Side-chain swaps in a nanobody against pyridoxamine 5'-phosphate oxidase

The target was pyridoxamine 5'-phosphate oxidase from Nocardioides.

Target sequence: MSIPVEIADLAAALEDFGAGYLLTVSTSAGVKAVTVEPTLEGGTLLVRAPGRGTLANLAAHEAVTVLFPPREPRGHTLLVDGTATACGDTGEDVRVEPTGAVLHRPADHADGPPAPGAGGCGHDCTPVT

Starting nanobody, numbered sequentially along the chain: QVQLQESGGGLVQPGGSLRLSCAASGSNSFFAEMGWYRQAPGKQRELVAAITFDGDTDYADSVKGRFTISRDNAKNTVYLQMNSLKPEDTAVYYCTARRFSGESDYWGQGTQVTVSS

Modelled complex:
Amino acid sequence: MSIPVEIADLAAALEDFGAGYLLTVSTSAGVKAVTVEPTLEGGTLLVRAPGRGTLANLAAHEAVTVLFPPREPRGHTLLVDGTATACGDTGEDVRVEPTGAVLHRPADHADGPPAPGAGGCGHDCTPVT
Amino acid sequence: QVQLQESGGGLVQPGGSLRLSCAASGSNSFFAEMGWYRQAPGKQRELVAAITFDGDTDYADSVKGRFTISRDNAKNTVYLQMNSLKPEDTAVYYCTARRFSGESDYWGQGTQVTVSS
């Protein structure tokens, strides 16, 4: 299931998420994923020094996705599609211009509110009995 | 820090109506799910109604047809319209919310609803 996120709402959506992955495509159509901690700046995502392999992919193919995994297994993934260019003093950084975003989870993860008092160990904890 | 604040509770006669509201503050984030639980004295909390960000609803059998949940996503607010109230609806009503990432469930302090002559 996918819920569209307007680009104007991306800052609010990002509050729920932490580190993510920058996905780039090589000239051989391989997907490269690297861990990133992007910052939102003026409506674009700034990625510091994601590495030479990523930069090489971007030189050939500018389309990217930034994937933010859920914090808990049954939470949503935030997917931000966009186009990316090198930036920074020596071209070592990447700036992603978002073109679309969605919140996604498998349909069978839509469980509704948690039962009160279950487990007692906080969210997403279940005692092994 | 997210805080949920319920309002709209009170004393009402059987057959009457109340509308509960719950506003989330302390974050601009959106919530994947918002809802209402209730707890009568000496009983466990039970689900009353839940609503997803895109409008899917779930109701306890005991309130179907009488209660309506809705939300205003722009205000981070959930509502519970309670019609045809009965004495057995008397309880503390708690607002809940869950982030899209799944990390946290938030709970309000509760608002008392009393249905009595």

All structures, and all judgments of stronger, weaker or unchanged binding, were computed rather than measured.

The first design, F100A/E103Y in CDR3, ranked level with the starting nanobody, which remained the reference. A100 lost the ring's packing against target I3 and H76 but kept backbone hydrogen bonds to D16 and H76. Y103 traded a salt bridge with target R71 for contact with E72 and R74. The binder shifted, and gains may have offset losses.

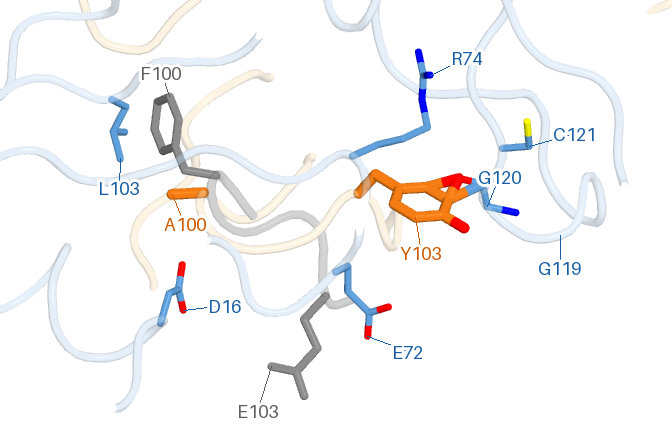
F100A/E103Y near target D16, E72, R74 and L103, with old side chains gray, new ones orange and target residues blue. Throughout, dashed lines are the polar contacts of just the one model drawn; only those that persist from model to model count as bonds in the text.

The CDR2 swap F53E ranked worse. F53 had rested against target I3, and the variant could not be placed reliably. A carboxylate is probably a poor partner for that hydrophobic side chain.

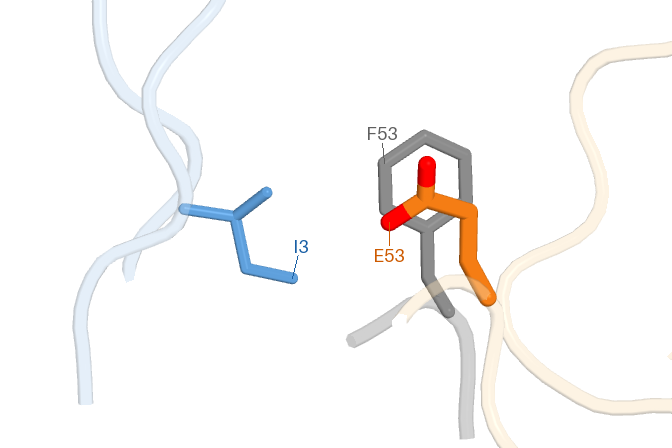
F53E beside target I3.

R98D/F100L/D105M, all in CDR3, was strongly disfavored by the calculation. R98 had hydrogen-bonded to the target G112 backbone, R98 and D105 had lain against target P114, and F100 had met target I3, H76 and L103. With no dependable model, the loss could not be traced to one swap.

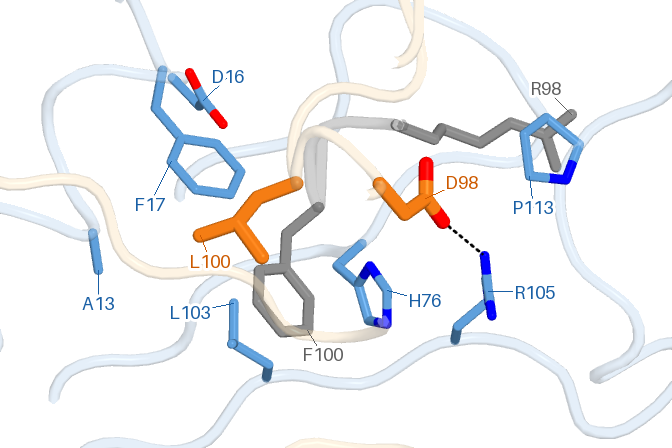
F100L and R98D with target D16, H76, L103, R105 and P113.

E33F/F53I, spanning CDR1 and CDR2, ranked far worse. It removed the acid that paired with target R105 and the ring that lay against target I3. Either could have mattered, but the new arrangement was uncertain.

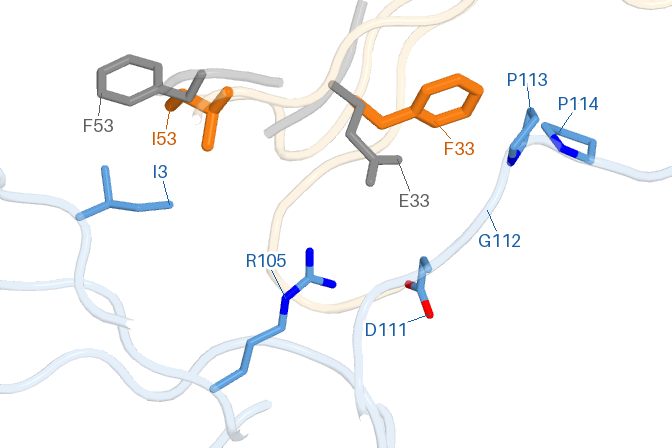
E33F/F53I near target I3, R105 and G112.

The calculation disfavored F100M in CDR3. No trustworthy complex emerged, although flexible methionine may fit among target I3, H76 and L103 less well than a rigid ring.

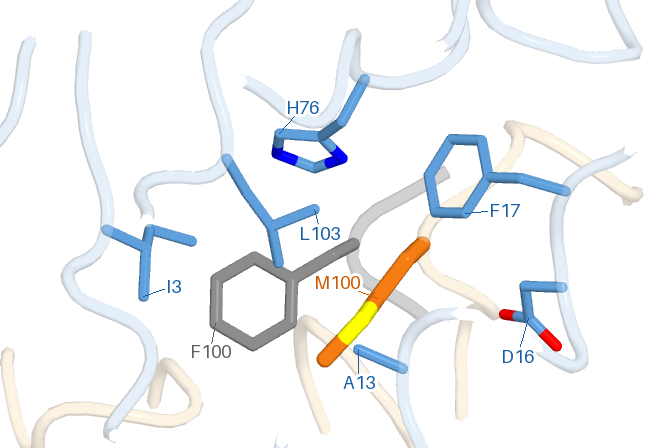
F100M among target I3, F17, H76 and L103.

The CDR3 pair R98L/S104T ranked worse. Leucine cannot reproduce the arginine's hydrogen bond to the target G112 backbone, whereas S104 had only grazed target H123. That made R98L the likelier cause, though neither swap was isolated and the variant's position was unresolved.

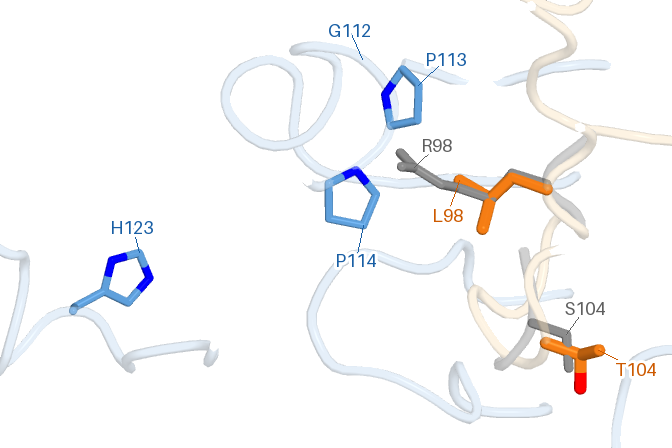
R98L/S104T with target G112, P113, P114 and H123.

G35A/D54E/G102R, one swap in each CDR, ranked better and became the reference. Where glycine had hardly reached the target, R102 lay against R71 and E72 and formed a salt bridge with E72, despite the nearby positive charge of R71. E54 gained contact with target I3, while A35, like G35, had no steady partner. The binder shifted, separating its Y37 from target P113 and breaking its E33 salt bridge to target R105. The new charge pair was a plausible but unisolated contributor.

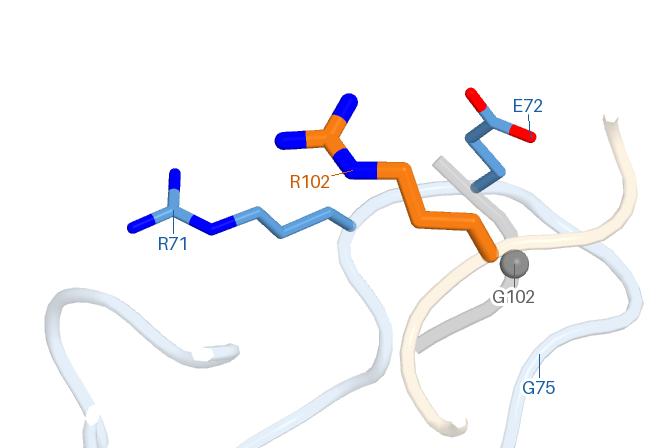
G102R beside target R71, E72 and G75.

R99L in CDR3 was favored by the calculation and carried forward. Leucine gave up a salt bridge with target D16 but still packed against that residue, and binder S29 gained a hydrogen bond to the target A12 backbone. The benefit may have come from the adjusted seating of the binder.

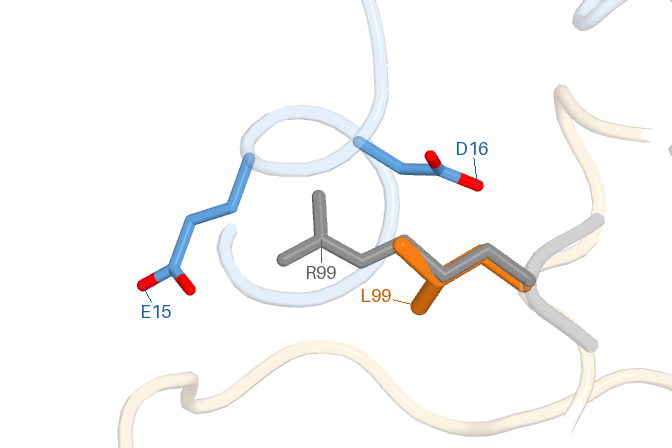
R99L near target E15 and D16.

At the same position, L99N ranked worse. Asparagine still touched target D16, but the binder moved. Its E33 recovered the salt bridge to target R105, while its N28 and S29 lost hydrogen bonds to target E15 and A12, respectively. Leucine may better support an orientation that holds CDR1 against this helix.

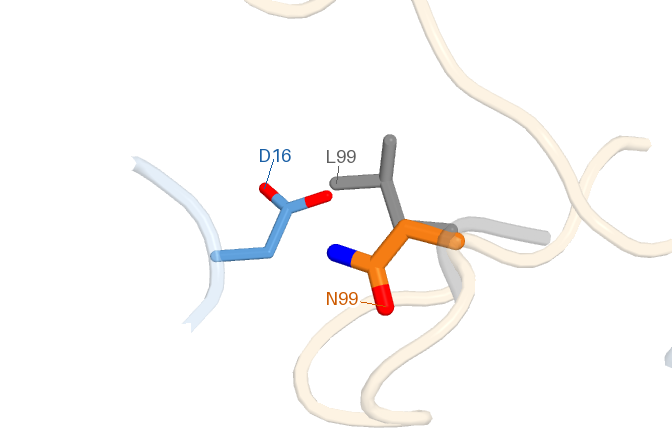
L99N beside target D16, with the old binder laid onto the new pose.

S29G/F100A/S104G, in CDR1 and CDR3, ranked far worse. G29 lost hydrogen bonds to target A12, E15 and D16, and G104 lost those to target E72. A100 kept its backbone pairing with target H76 but no longer reached I3. Since F100A had been tolerated in another combination, the loss of serine hydroxyls and the flexibility of glycine may have contributed.

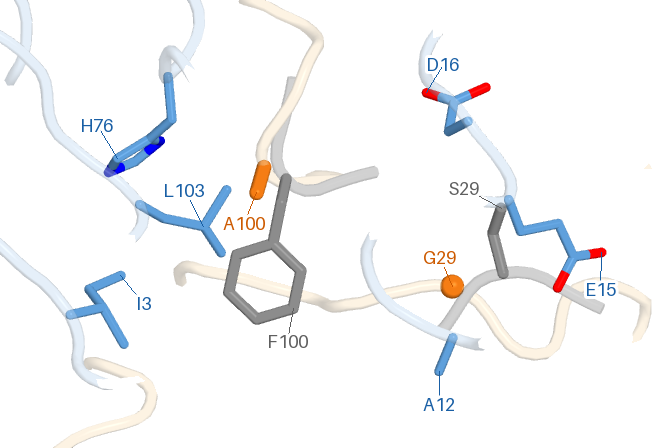
F100A and S29G with target I3, A12, E15, D16 and H76.

The calculation strongly disfavored L99K/F100S/R102Y in CDR3. These swaps removed the leucine against target D16, the ring against target H76 and L103, and the charge paired with target E72. The resulting model was too uncertain to show what replaced those contacts.

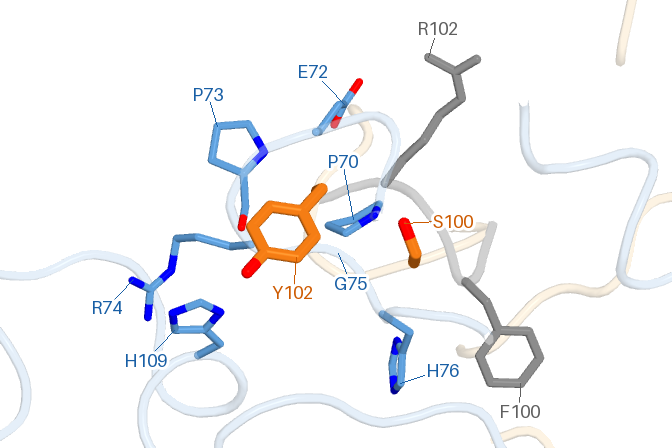
R102Y and F100S near target E72, R74 and H76, with the variant laid onto the reference pose.

S27G in CDR1 ranked worse. Serine had only brushed target E15, yet with glycine there, binder N28 lost its hydrogen bonds to E15 and binder S29 its bond to target A12. S27 probably helped by keeping the loop in shape.

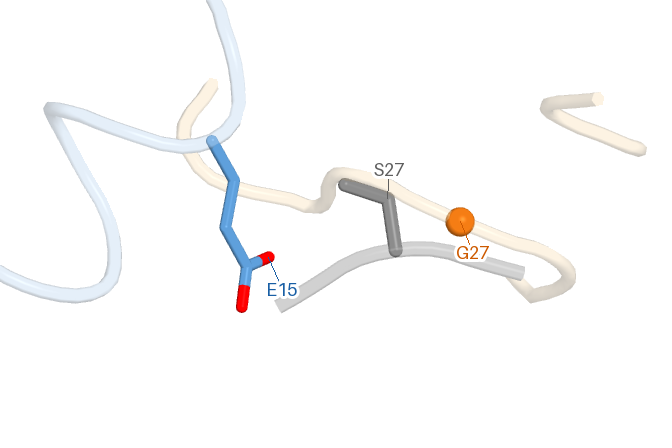
S27G near target E15.

A32Y/S101A, in CDR1 and CDR3, ranked far worse. S101 had nestled against target D16, F17 and R71, hydrogen-bonding to D16 through a hydroxyl that alanine lacks. A32 had only just reached target H76, where tyrosine might be too bulky. No reliable structure was available to distinguish these explanations.

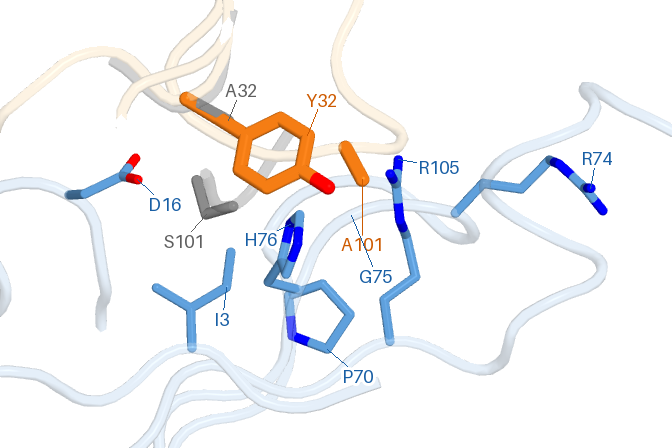
A32Y/S101A near target D16, P70 and H76, with the variant laid onto the reference pose.

N28K/F100P/E103Y, again in CDR1 and CDR3, was disfavored. K28 touched target E15 but lost the asparagine's hydrogen bonds and formed no salt bridge. P100, lacking an amide hydrogen, lost the backbone bond to target D16, as well as packing against I3 and H76. New contacts from Y103 to target G112 and P113 apparently did not compensate.

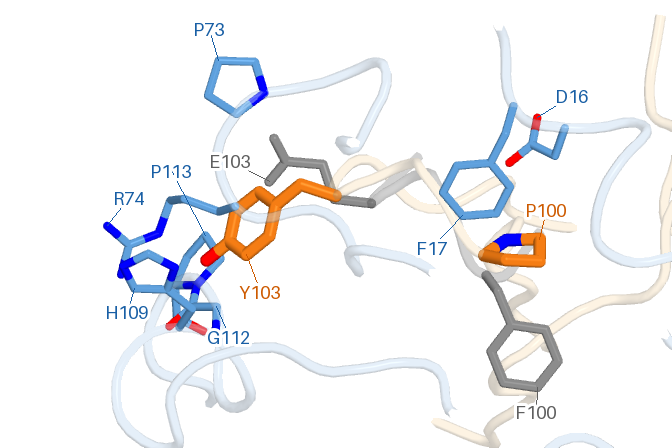
E103Y and F100P with target D16, F17, R74, G112 and P113.

E103N in CDR3 left the ranking about the same and was not adopted. Asparagine kept the backbone hydrogen bond to target E72 and the contact with R74. It removed a negative charge from beside E72 but also lost packing there, effects that may have cancelled.

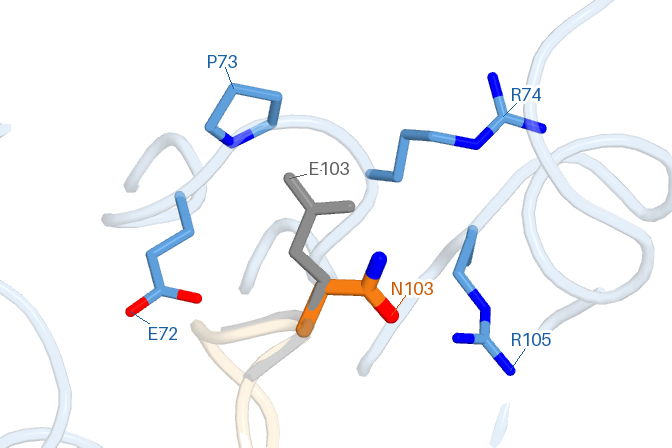
E103N beside target E72, P73 and R74.

The CDR3 design S101D/E103K ranked far worse. Aspartate introduced a negative charge where serine had hydrogen-bonded to acidic target D16, and lysine reversed the charge next to target E72 and R74. Repulsion from D16 was plausible, but the binder's placement was unreliable and the swaps were not separated.

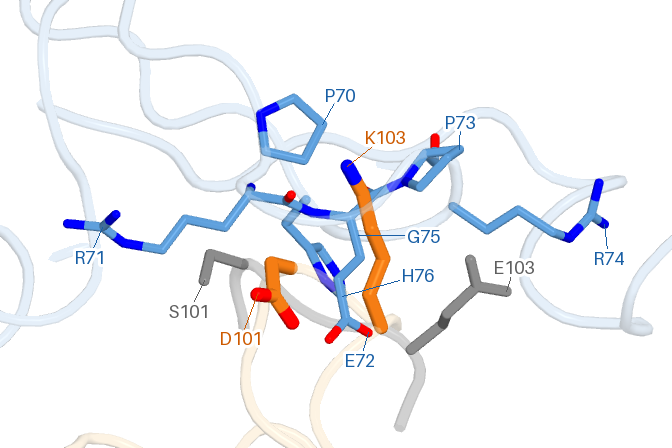
S101D/E103K near target R71, E72 and R74, with the variant laid onto the reference pose.

N28T/E103N, in CDR1 and CDR3, ranked better and became the reference. T28 preserved the hydrogen bonds to target E15 with less packing, N103 again removed the like charge near target E72, and the binder shifted. Because E103N alone had been neutral, the gain pointed to N28T, by itself or in combination. The contacts did not explain it, though branched threonine may stiffen the loop.

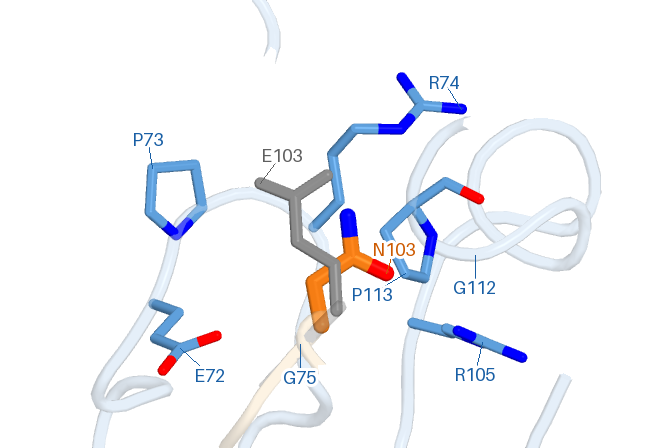
E103N near target E72, R74 and R105, with the old binder laid onto the new pose.

The best design overall carried N28T/G35A/D54E/R99L/G102R/E103N. It ranked far better than the starting nanobody, and its interface was predicted with confidence.

Final sequence: QVQLQESGGGLVQPGGSLRLSCAASGSTSFFAEMAWYRQAPGKQRELVAAITFEGDTDYADSVKGRFTISRDNAKNTVYLQMNSLKPEDTAVYYCTARLFSRNSDYWGQGTQVTVSS

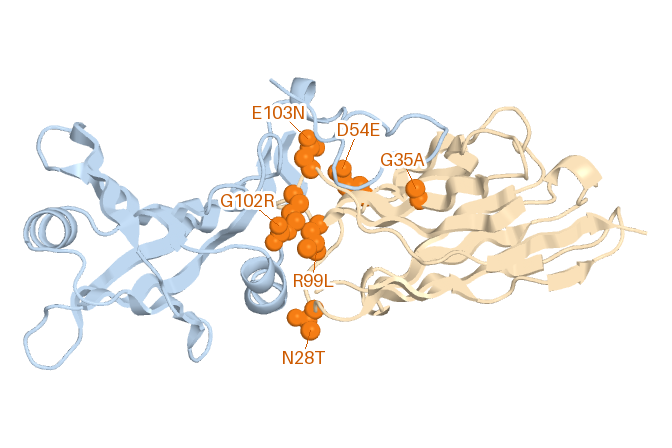
The whole final complex, with the target pale blue, the binder pale orange and side chains that differ from the start as orange spheres.

Overall, the predictions favored a binder whose CDR3 bridged target D16 and the R71 to H76 loop. At its center were aromatic F100, against target I3, H76 and L103, and the small hydroxyl side chain of S101, bonded to target D16. Leucine was preferred to arginine or asparagine at binder position 99. Positively charged R102 and polar S104 engaged target E72, while binder position 103 accepted either an acid or an amide. In CDR1, small polar T28 and S29 and aromatic F30 held the target helix from D9 to D16, apparently supported by binder S27. In CDR2, the F53 ring and E54 covered target I3.

The predictions disfavored glycine at binder position 27, glutamate at 53 and methionine at 100. Designs that replaced binder R98 or S101, or put glycine at 29 and 104, also ranked worse, though always alongside other swaps. Preserving every salt bridge was unnecessary, since those from binder E33 and R99 were both lost in favored designs.